Side-chain recognition between a minibinder and a spider PUB domain-containing protein

The starting design was a helical minibinder of 94 residues, directed at a PUB domain-containing protein from Araneidae, possibly a single domain of it. All structures and outcomes described here were computed, and none was measured by experiment.

Target sequence: MLDKQSLCRYMGDLISGNDSKVSRTAIETLLTIHRNILYNEKDVHFRAINPDNPNFNEKVWSVVPARMFMKKCGWVPAHNRIFFNSDEALVDIIEILLQYR

Starting design: MEDLEEFKKRLEKMKELLAEINKEGVTDEEKEKLFEKYFDVIEKQIKVLMEYWGQDEGHLLKILKEGSLEDKETLLRVLIKRSKRIVKEIEAAQ

Computed backbone of the complex, before any changes:
């Protein structure tokens, strides 16, 4: 079960605790990540991320509320990567991100 | 009580819209006109879905009225998936 209240709280923390360039970049990146899954549901490439990738790490993973948002969305670690497999949660996640955009 | 057949008819119309906006050669201006043509269908579906979830529809309606084409298509795809899940749930309960 997706905890929407925590997700909205992390979005609030992201916006209030960071410079607007940092928070907007994180939100746009999060939206792009999840939109790519929505548009390409059968392509597992979009469901796996290396958190050490410099671009992703700088924009999302090193920004604490954005990282916590992804973990609460259901991104789980395995073998130095994080994976997303919850189609049920996807639409709720995207709606929340659109609300804060 | 919402009529399932009307809900499914709106779902089919939204799927038609998604197919039309994704045809080769469709311009951004043509996509905006297509979203306008289907506005009432999408608006009604949003209101029914939000009532089902007990949630406010205001931010979704704002995206449909004022959002970018990218956000409108994203919303359309979200609504189609939610609608499909509800149809499955209701039919499985029968």
């Amino acid at each position: 079960m997706l905890d929407k209240q925590s997700l909205c709280r992390y979005m609030g923390d992201l916006i209030s605790g960071n410079d607007s360039k940092v928070s907007r970049t994180a939100i746009e990146t999060l939206l792009t990540i999840h939109r790519n899954i929505l548009y390409n549901e059968k392509d597992v490439h979009f469901r796996a991320i290396n958190p050490d990738n410099p671009n992703f790490n700088e924009k999302v993973w090193s920004v604490v509320p954005a990282r916590m948002f992804m973990k609460k969305c259901g991104w789980v670690p395995a073998h130095n990567r994080i994976f997303f497999n919850s189609d049920e949660a996807l639409v709720d996640i995207i709606e929340i991100l659109l609300q804060y955009r | 009580m919402e009529d399932l057949e009307e809900f499914k008819k709106r779902l089919e119309k939204m799927k038609e819209l998604l197919a039309e906006i994704n045809k080769e050669g469709v311009t951004d201006e043509e996509k905006e006109k297509l979203f306008e043509k289907y506005f009432d269908v999408i608006e009604k579906q949003i209101k029914v879905l939000m009532e089902y979830w007990g949630q406010d529809e205001g931010h979704l309606l704002k995206i449909l009225k004022e959002g970018s084409l990218e956000d409108k298509e994203t919303l359309l795809r979200v609504l189609i998936k939610r609608s499909k899940r509800i149809v499955k749930e209701i039919e499985a309960a029968q």

The binder lay against the target mainly through helix 4. At one end, its Glu70 and Asp71 formed salt bridges with target Arg35, and Asp71 also reached target Arg101. Binder Glu73, Thr74 and Arg77 gathered around target Tyr39, while binder Val78 rested on target Ile94 and Glu95. Farther along, binder Lys81 paired with target Glu41, binder Arg82 paired with target Asp92 and Glu95, and binder Arg85 hydrogen-bonded to the backbone of target Glu88. From helix 3, His59 and Ile63 touched target Gln99 and Leu98, respectively.

Each mutant was made from, and compared with, the best design up to that point, called the baseline.

1. The D71I/T74I form of the binder was predicted to grip the target far less tightly. Isoleucine could reproduce neither the salt bridges from binder Asp71 to target Arg35 and Arg101 nor the hydrogen bond from binder Thr74 to target Tyr39. No reliable bound arrangement emerged, and either loss may have been responsible.

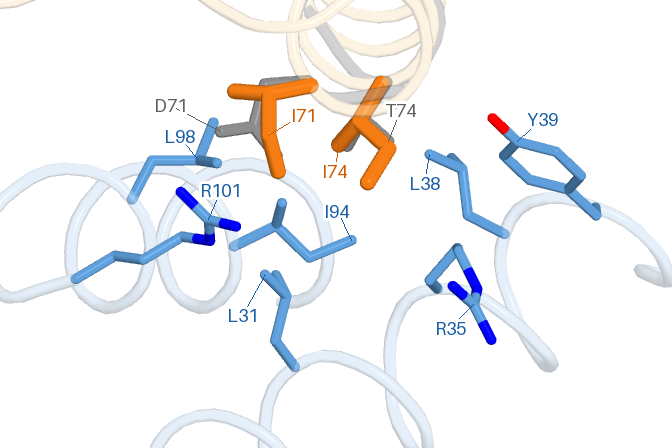
D71I and T74I near target Arg35, Tyr39 and Arg101, with old side chains in gray, new ones in orange and target residues in blue. These views use one predicted model apiece and draw its polar contacts as dashes; the description keeps to bonds found in a majority of the models.

2. The L60M/D71S mutant was set against the baseline, and its computed binding was far inferior. Binder Leu60, in helix 3, had made no lasting target contact, whereas serine at 71 removed the charge facing two target arginines. That loss seemed the likelier cause, although the mutant's placement was too uncertain to confirm it.

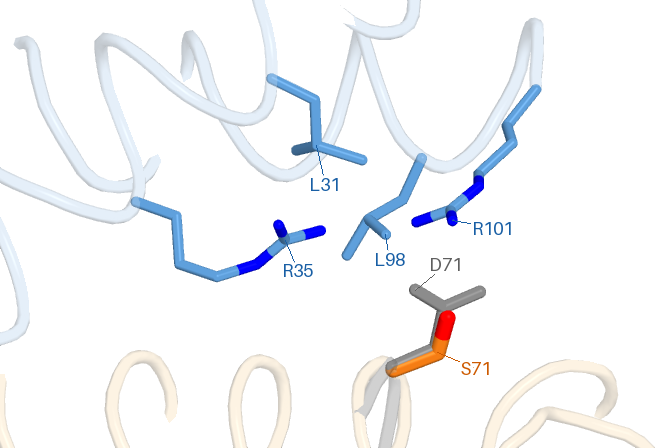
D71S, superimposed on the earlier design's pose, near target Arg35 and Arg101.

3. With I63M and E70W swapped in, the design ended up a much weaker predicted binder. Binder Ile63 had leaned on target Leu98, and binder Glu70 had paired with target Arg35. A flexible methionine or a bulky indole might have disturbed that fit, but there was no dependable model of the complex to show which.

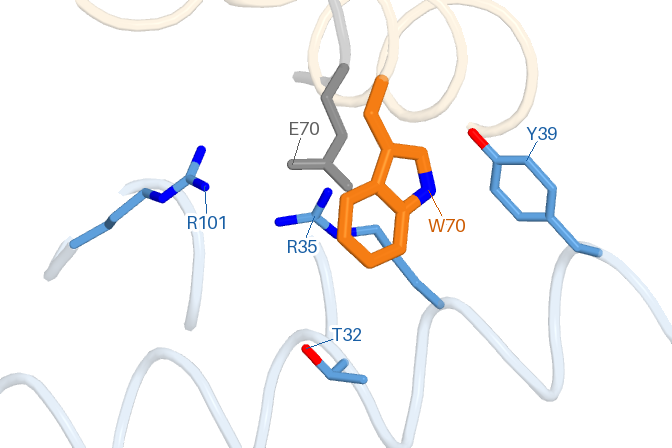
E70W beside target Thr32, Arg35, Tyr39 and Arg101.

4. Modelled binding under L60Y and V78F was severely impaired, and the binder found no convincing seat. Its Val78 had occupied the middle of the interface, against target Ile94 and Glu95, where a phenyl ring may have been too large. Tyrosine at 60 could also have upset the binder's own packing.

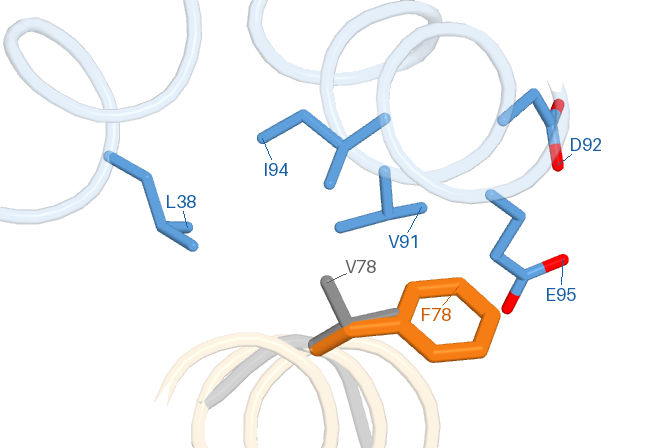
V78F, overlaid on the earlier design's pose, near target Val91, Ile94 and Glu95.

5. For the E70Y/R82E mutant, binding was expected to be far weaker than the baseline's. One swap removed the acid paired with target Arg35, and the other put an acid where arginine had bridged target Asp92 and Glu95. Repulsion there was plausible, though the new contacts could not be established.

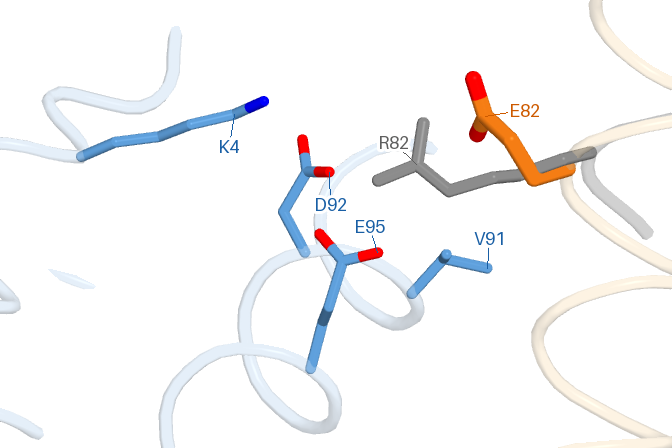
R82E among target Lys4, Val91, Asp92 and Glu95.

6. The E70L/I86M form was predicted to hold the target more tightly, and it became the baseline. Binder Leu70 gave up the salt bridge to target Arg35 but still lay against that residue, perhaps suiting the hydrocarbon stretch of its side chain. Position 86 in helix 4 had no regular target contact before or after, and the gain could not be assigned to either swap alone.

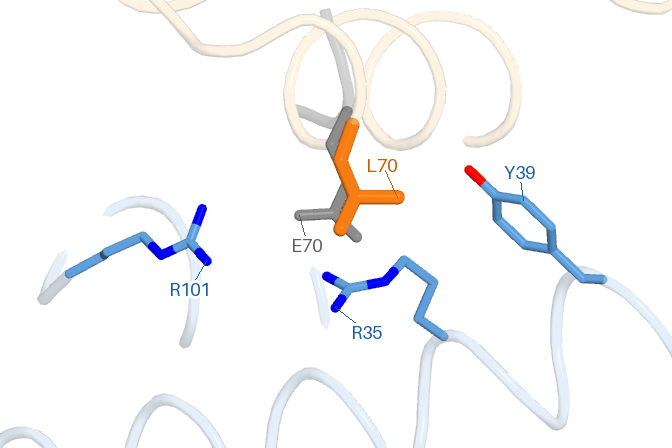
E70L beside target Arg35, Tyr39 and Arg101.

7. Set against the new baseline, the H59L/K81R mutant showed superior computed binding, and both swaps were kept. Binder Leu59 retained the contact with target Gln99 and added a nonpolar one with target Leu98. Binder Arg81, like lysine, touched target Leu38 and Val91 and formed a salt bridge with target Glu41, but it also packed against that glutamate. Together these additions may have outweighed a lost contact between binder Val78 and target Ile94.

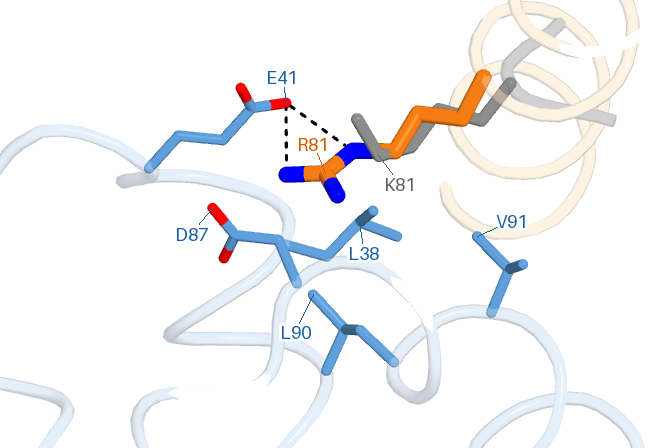
K81R among target Leu38, Glu41 and Val91.

8. Swapping in L59D and E73Y left a much weaker predicted binder, with no well-defined position on the target. Aspartate brought a charge to where binder Leu59 had met target Leu98 and Gln99, while tyrosine put a ring where binder Glu73 had met target Tyr39. Either might have spoiled the packing.

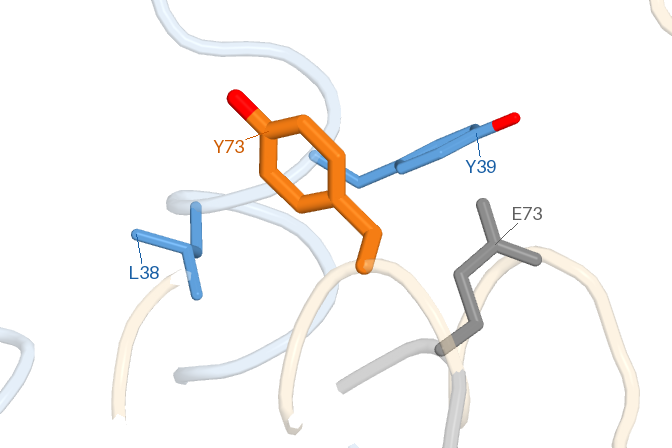
E73Y near target Leu38 and Tyr39.

9. Under L70K and R81E, modelled binding was greatly impaired. Binder Lys70 still touched target Arg35 but now set a positive charge beside it. Binder Glu81 kept contact with target Val91, lost target Leu38, and faced target Glu41 with a like charge in place of a salt bridge. Repulsion at these two sites was a reasonable explanation.

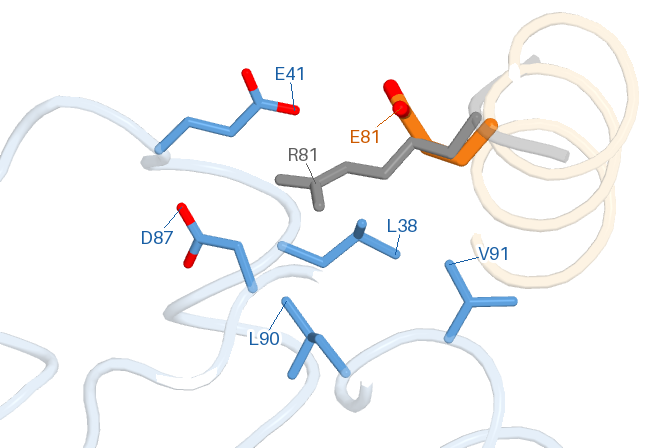
R81E beside target Leu38, Glu41 and Val91.

10. The D71S/R81S mutant was expected to bind far more weakly than the baseline. Binder Asp71 had been paired with target Arg101, and binder Arg81 with target Glu41. Short, neutral serines could supply neither salt bridge and presumably little of the arginine's packing, although the complex was too uncertain to inspect.

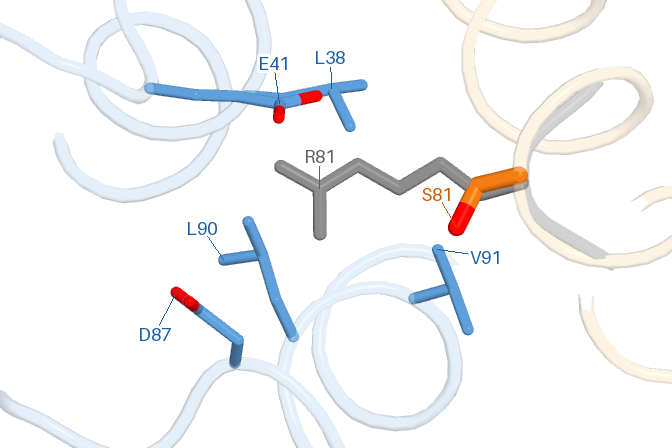
R81S, placed on the earlier design's pose, near target Leu38, Glu41 and Val91.

11. The form carrying E73Y alone was predicted to grip the target far less tightly. Binder Tyr73 lay against target Tyr39 as glutamate had, and binder Arg77 and Arg81 even gained hydrogen bonds to the backbones of target Leu38 and Asp87. The contacts did not explain the loss. This swap could nevertheless have accounted for mutant 8, leaving the effect of L59D unknown.

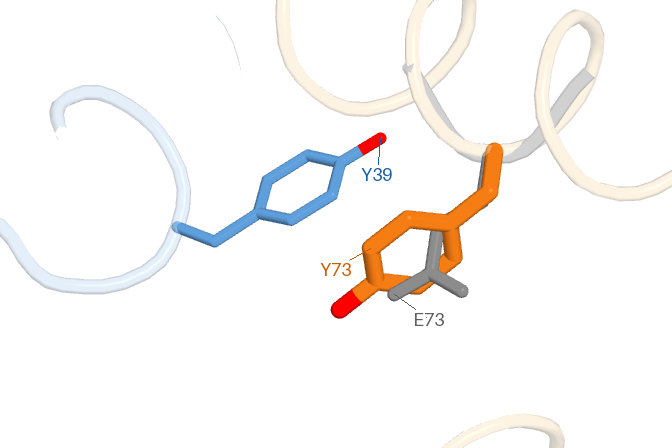
E73Y beside target Tyr39.

12. Compared with the baseline, the L70E/R81Q mutant had inferior computed binding. Binder Glu70 recovered its salt bridge with target Arg35. Binder Gln81 stayed against target Val91, but lost target Leu38 and offered target Glu41 only a hydrogen bond. The restored ion pair apparently did not make up for the leucine and arginine given away.

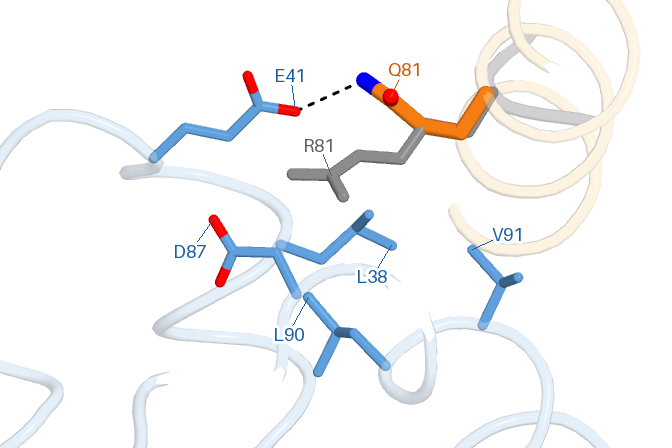
R81Q near target Leu38, Glu41 and Val91.

13. With I63A and R77Q, the design became a far weaker binder in the prediction and could not be placed with confidence. Both swaps shortened packing side chains: binder Ile63 had covered target Leu98, and binder Arg77 had stretched across target Leu38 and Tyr39. Reduced cover of these largely nonpolar residues was a possible cause.

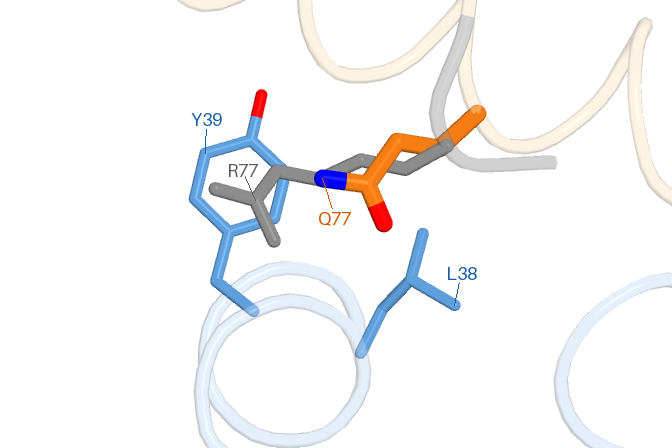
R77Q alongside target Leu38 and Tyr39.

14. Predicted binding under L70K and D71E was sharply impaired, with no trustworthy arrangement of the partners. Lysine introduced a positive charge where leucine had touched target Arg35. Glutamate preserved the charge that had paired with target Arg101 but carried it one carbon farther out. Repulsion, altered reach or both may have mattered.

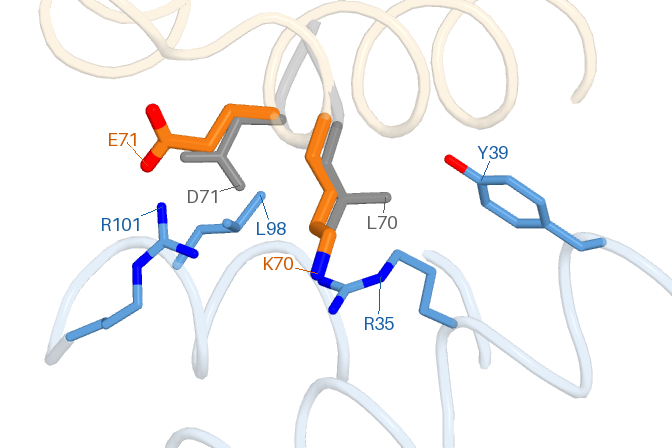
L70K and D71E, superimposed on the earlier design's pose, near target Arg35 and Arg101.

15. For the K15E/Q55K mutant, binding was expected to be stronger than the baseline's, and both swaps were carried forward. Position 15, in binder helix 1, had no persistent target contact in either form. In a binder loop, Gln55 had only grazed target Lys4 and Glu95, and its replacement sat near the like charge of Lys4. These contacts offered no explanation for the gain.

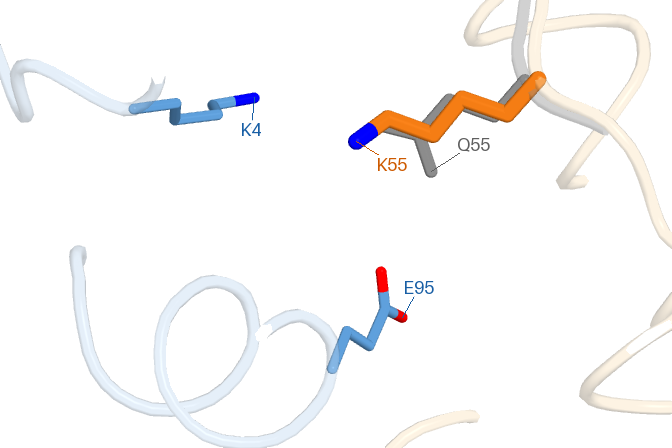
Q55K near target Lys4 and Glu95.

16. The F7V form was predicted to grip the target more tightly, and it became the baseline. Neither phenylalanine nor valine at this helix 1 position engaged the target. The smaller side chain may have altered how the binder's helices settled together, but no direct contact accounted for the improvement.

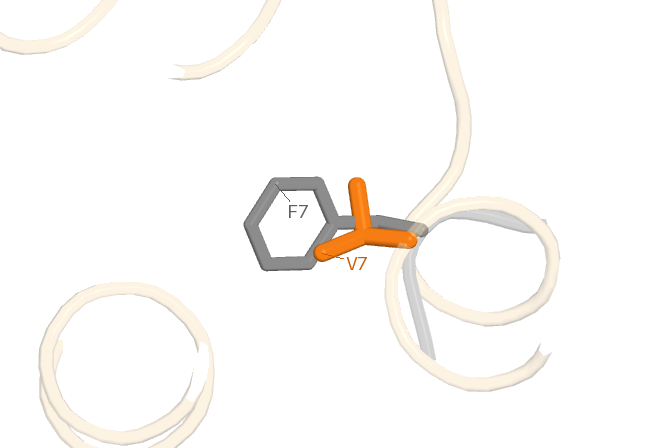
F7V, with no target residue close enough to be drawn.

17. The L70R/R82L mutant was set against that baseline, and its modelled binding proved inferior. Binder Arg70 lay against the like-charged target Arg35, and the backbone hydrogen bond that Leu70 had by then made to target Tyr39 disappeared. Binder Leu82 still touched target Val91 but could not bridge target Asp92 and Glu95, and binder Val78 also lost Glu95. A new salt bridge from binder Arg85 to target Asp92 seemed insufficient compensation.

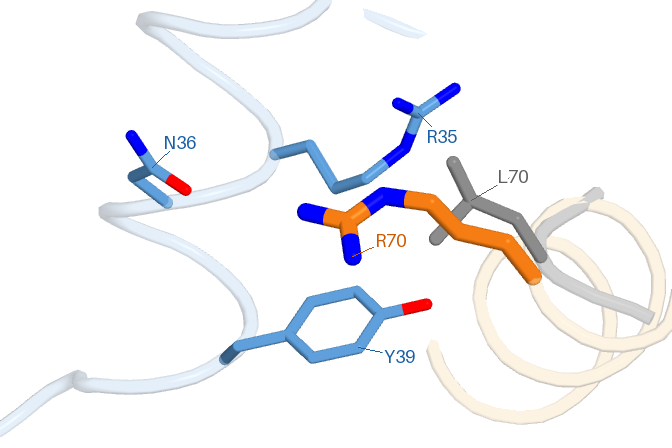
L70R beside target Arg35, Asn36 and Tyr39.

18. Swapping in T74D and V78W gave a much weaker predicted binder whose bound position was unresolved. In the baseline, binder Thr74 had hydrogen-bonded to target Arg35 and Tyr39, and binder Val78 had fitted against target Val91 and Glu95. Aspartate lacked the threonine hydroxyl, and tryptophan may have crowded the interface, as suspected for phenylalanine in mutant 4.

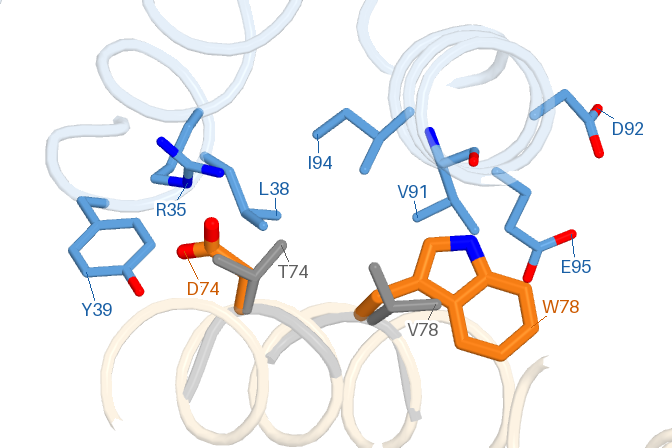
T74D and V78W, overlaid on the earlier design's pose, near target Arg35, Tyr39, Val91 and Glu95.

19. Computed binding under R82Q and R85E was greatly impaired. Binder Gln82 remained against target Val91 but exchanged two salt bridges for a hydrogen bond to target Glu95, while binder Glu85 lost the hold on target Glu88. Nearby packing also thinned, although binder Lys55 gained a salt bridge to target Asp92 and binder Arg81 a hydrogen bond to the backbone of target Asp87. The result suggested that this acidic stretch preferred positive partners.

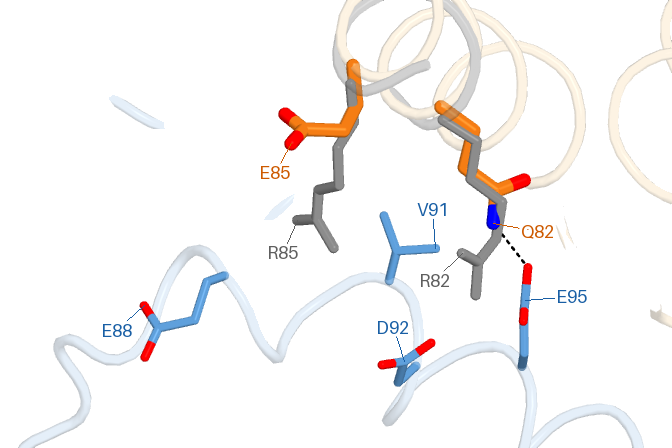
R82Q and R85E near target Glu88, Val91, Asp92 and Glu95.

The best design overall was mutant 16, which carried F7V, K15E, Q55K, H59L, E70L, K81R and I86M. It was predicted to bind far better than the starting design, and its interface was modelled with confidence.

Final design: MEDLEEVKKRLEKMEELLAEINKEGVTDEEKEKLFEKYFDVIEKQIKVLMEYWGKDEGLLLKILKEGSLLDKETLLRVLIRRSKRMVKEIEAAQ

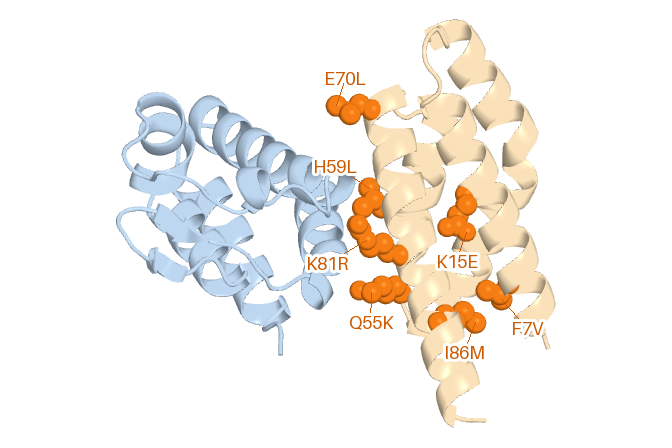
The whole final complex, with the target in pale blue, the binder in pale orange and side chains that differ from the start as orange spheres.

The predictions favored a binder whose helix 4 matched the target's charges along its length, though most swaps came in pairs and individual preferences remained inferences. At one end, this meant Asp71 facing target Arg35 and Arg101, with leucine beside it at 70. At the other, it meant arginines at 81, 82 and 85, reaching target Glu41, Asp92, Glu95 and Glu88 while covering target Leu38 and Val91. Between them, binder Glu73, Thr74 and Arg77 surrounded target Tyr39, and a compact valine occupied 78. From helix 3, the aliphatic Leu59 and Ile63 covered target Leu98. Valine at binder position 7 helped without any direct contact.

The clearest single swap to avoid was tyrosine at binder position 73. The predictions also went against designs that replaced Asp71 or Thr74, shortened the side chains at 63 and 77, put aromatic rings at 70 or 78, placed a positive charge at 70, or removed the positive charges facing the target's acidic residues.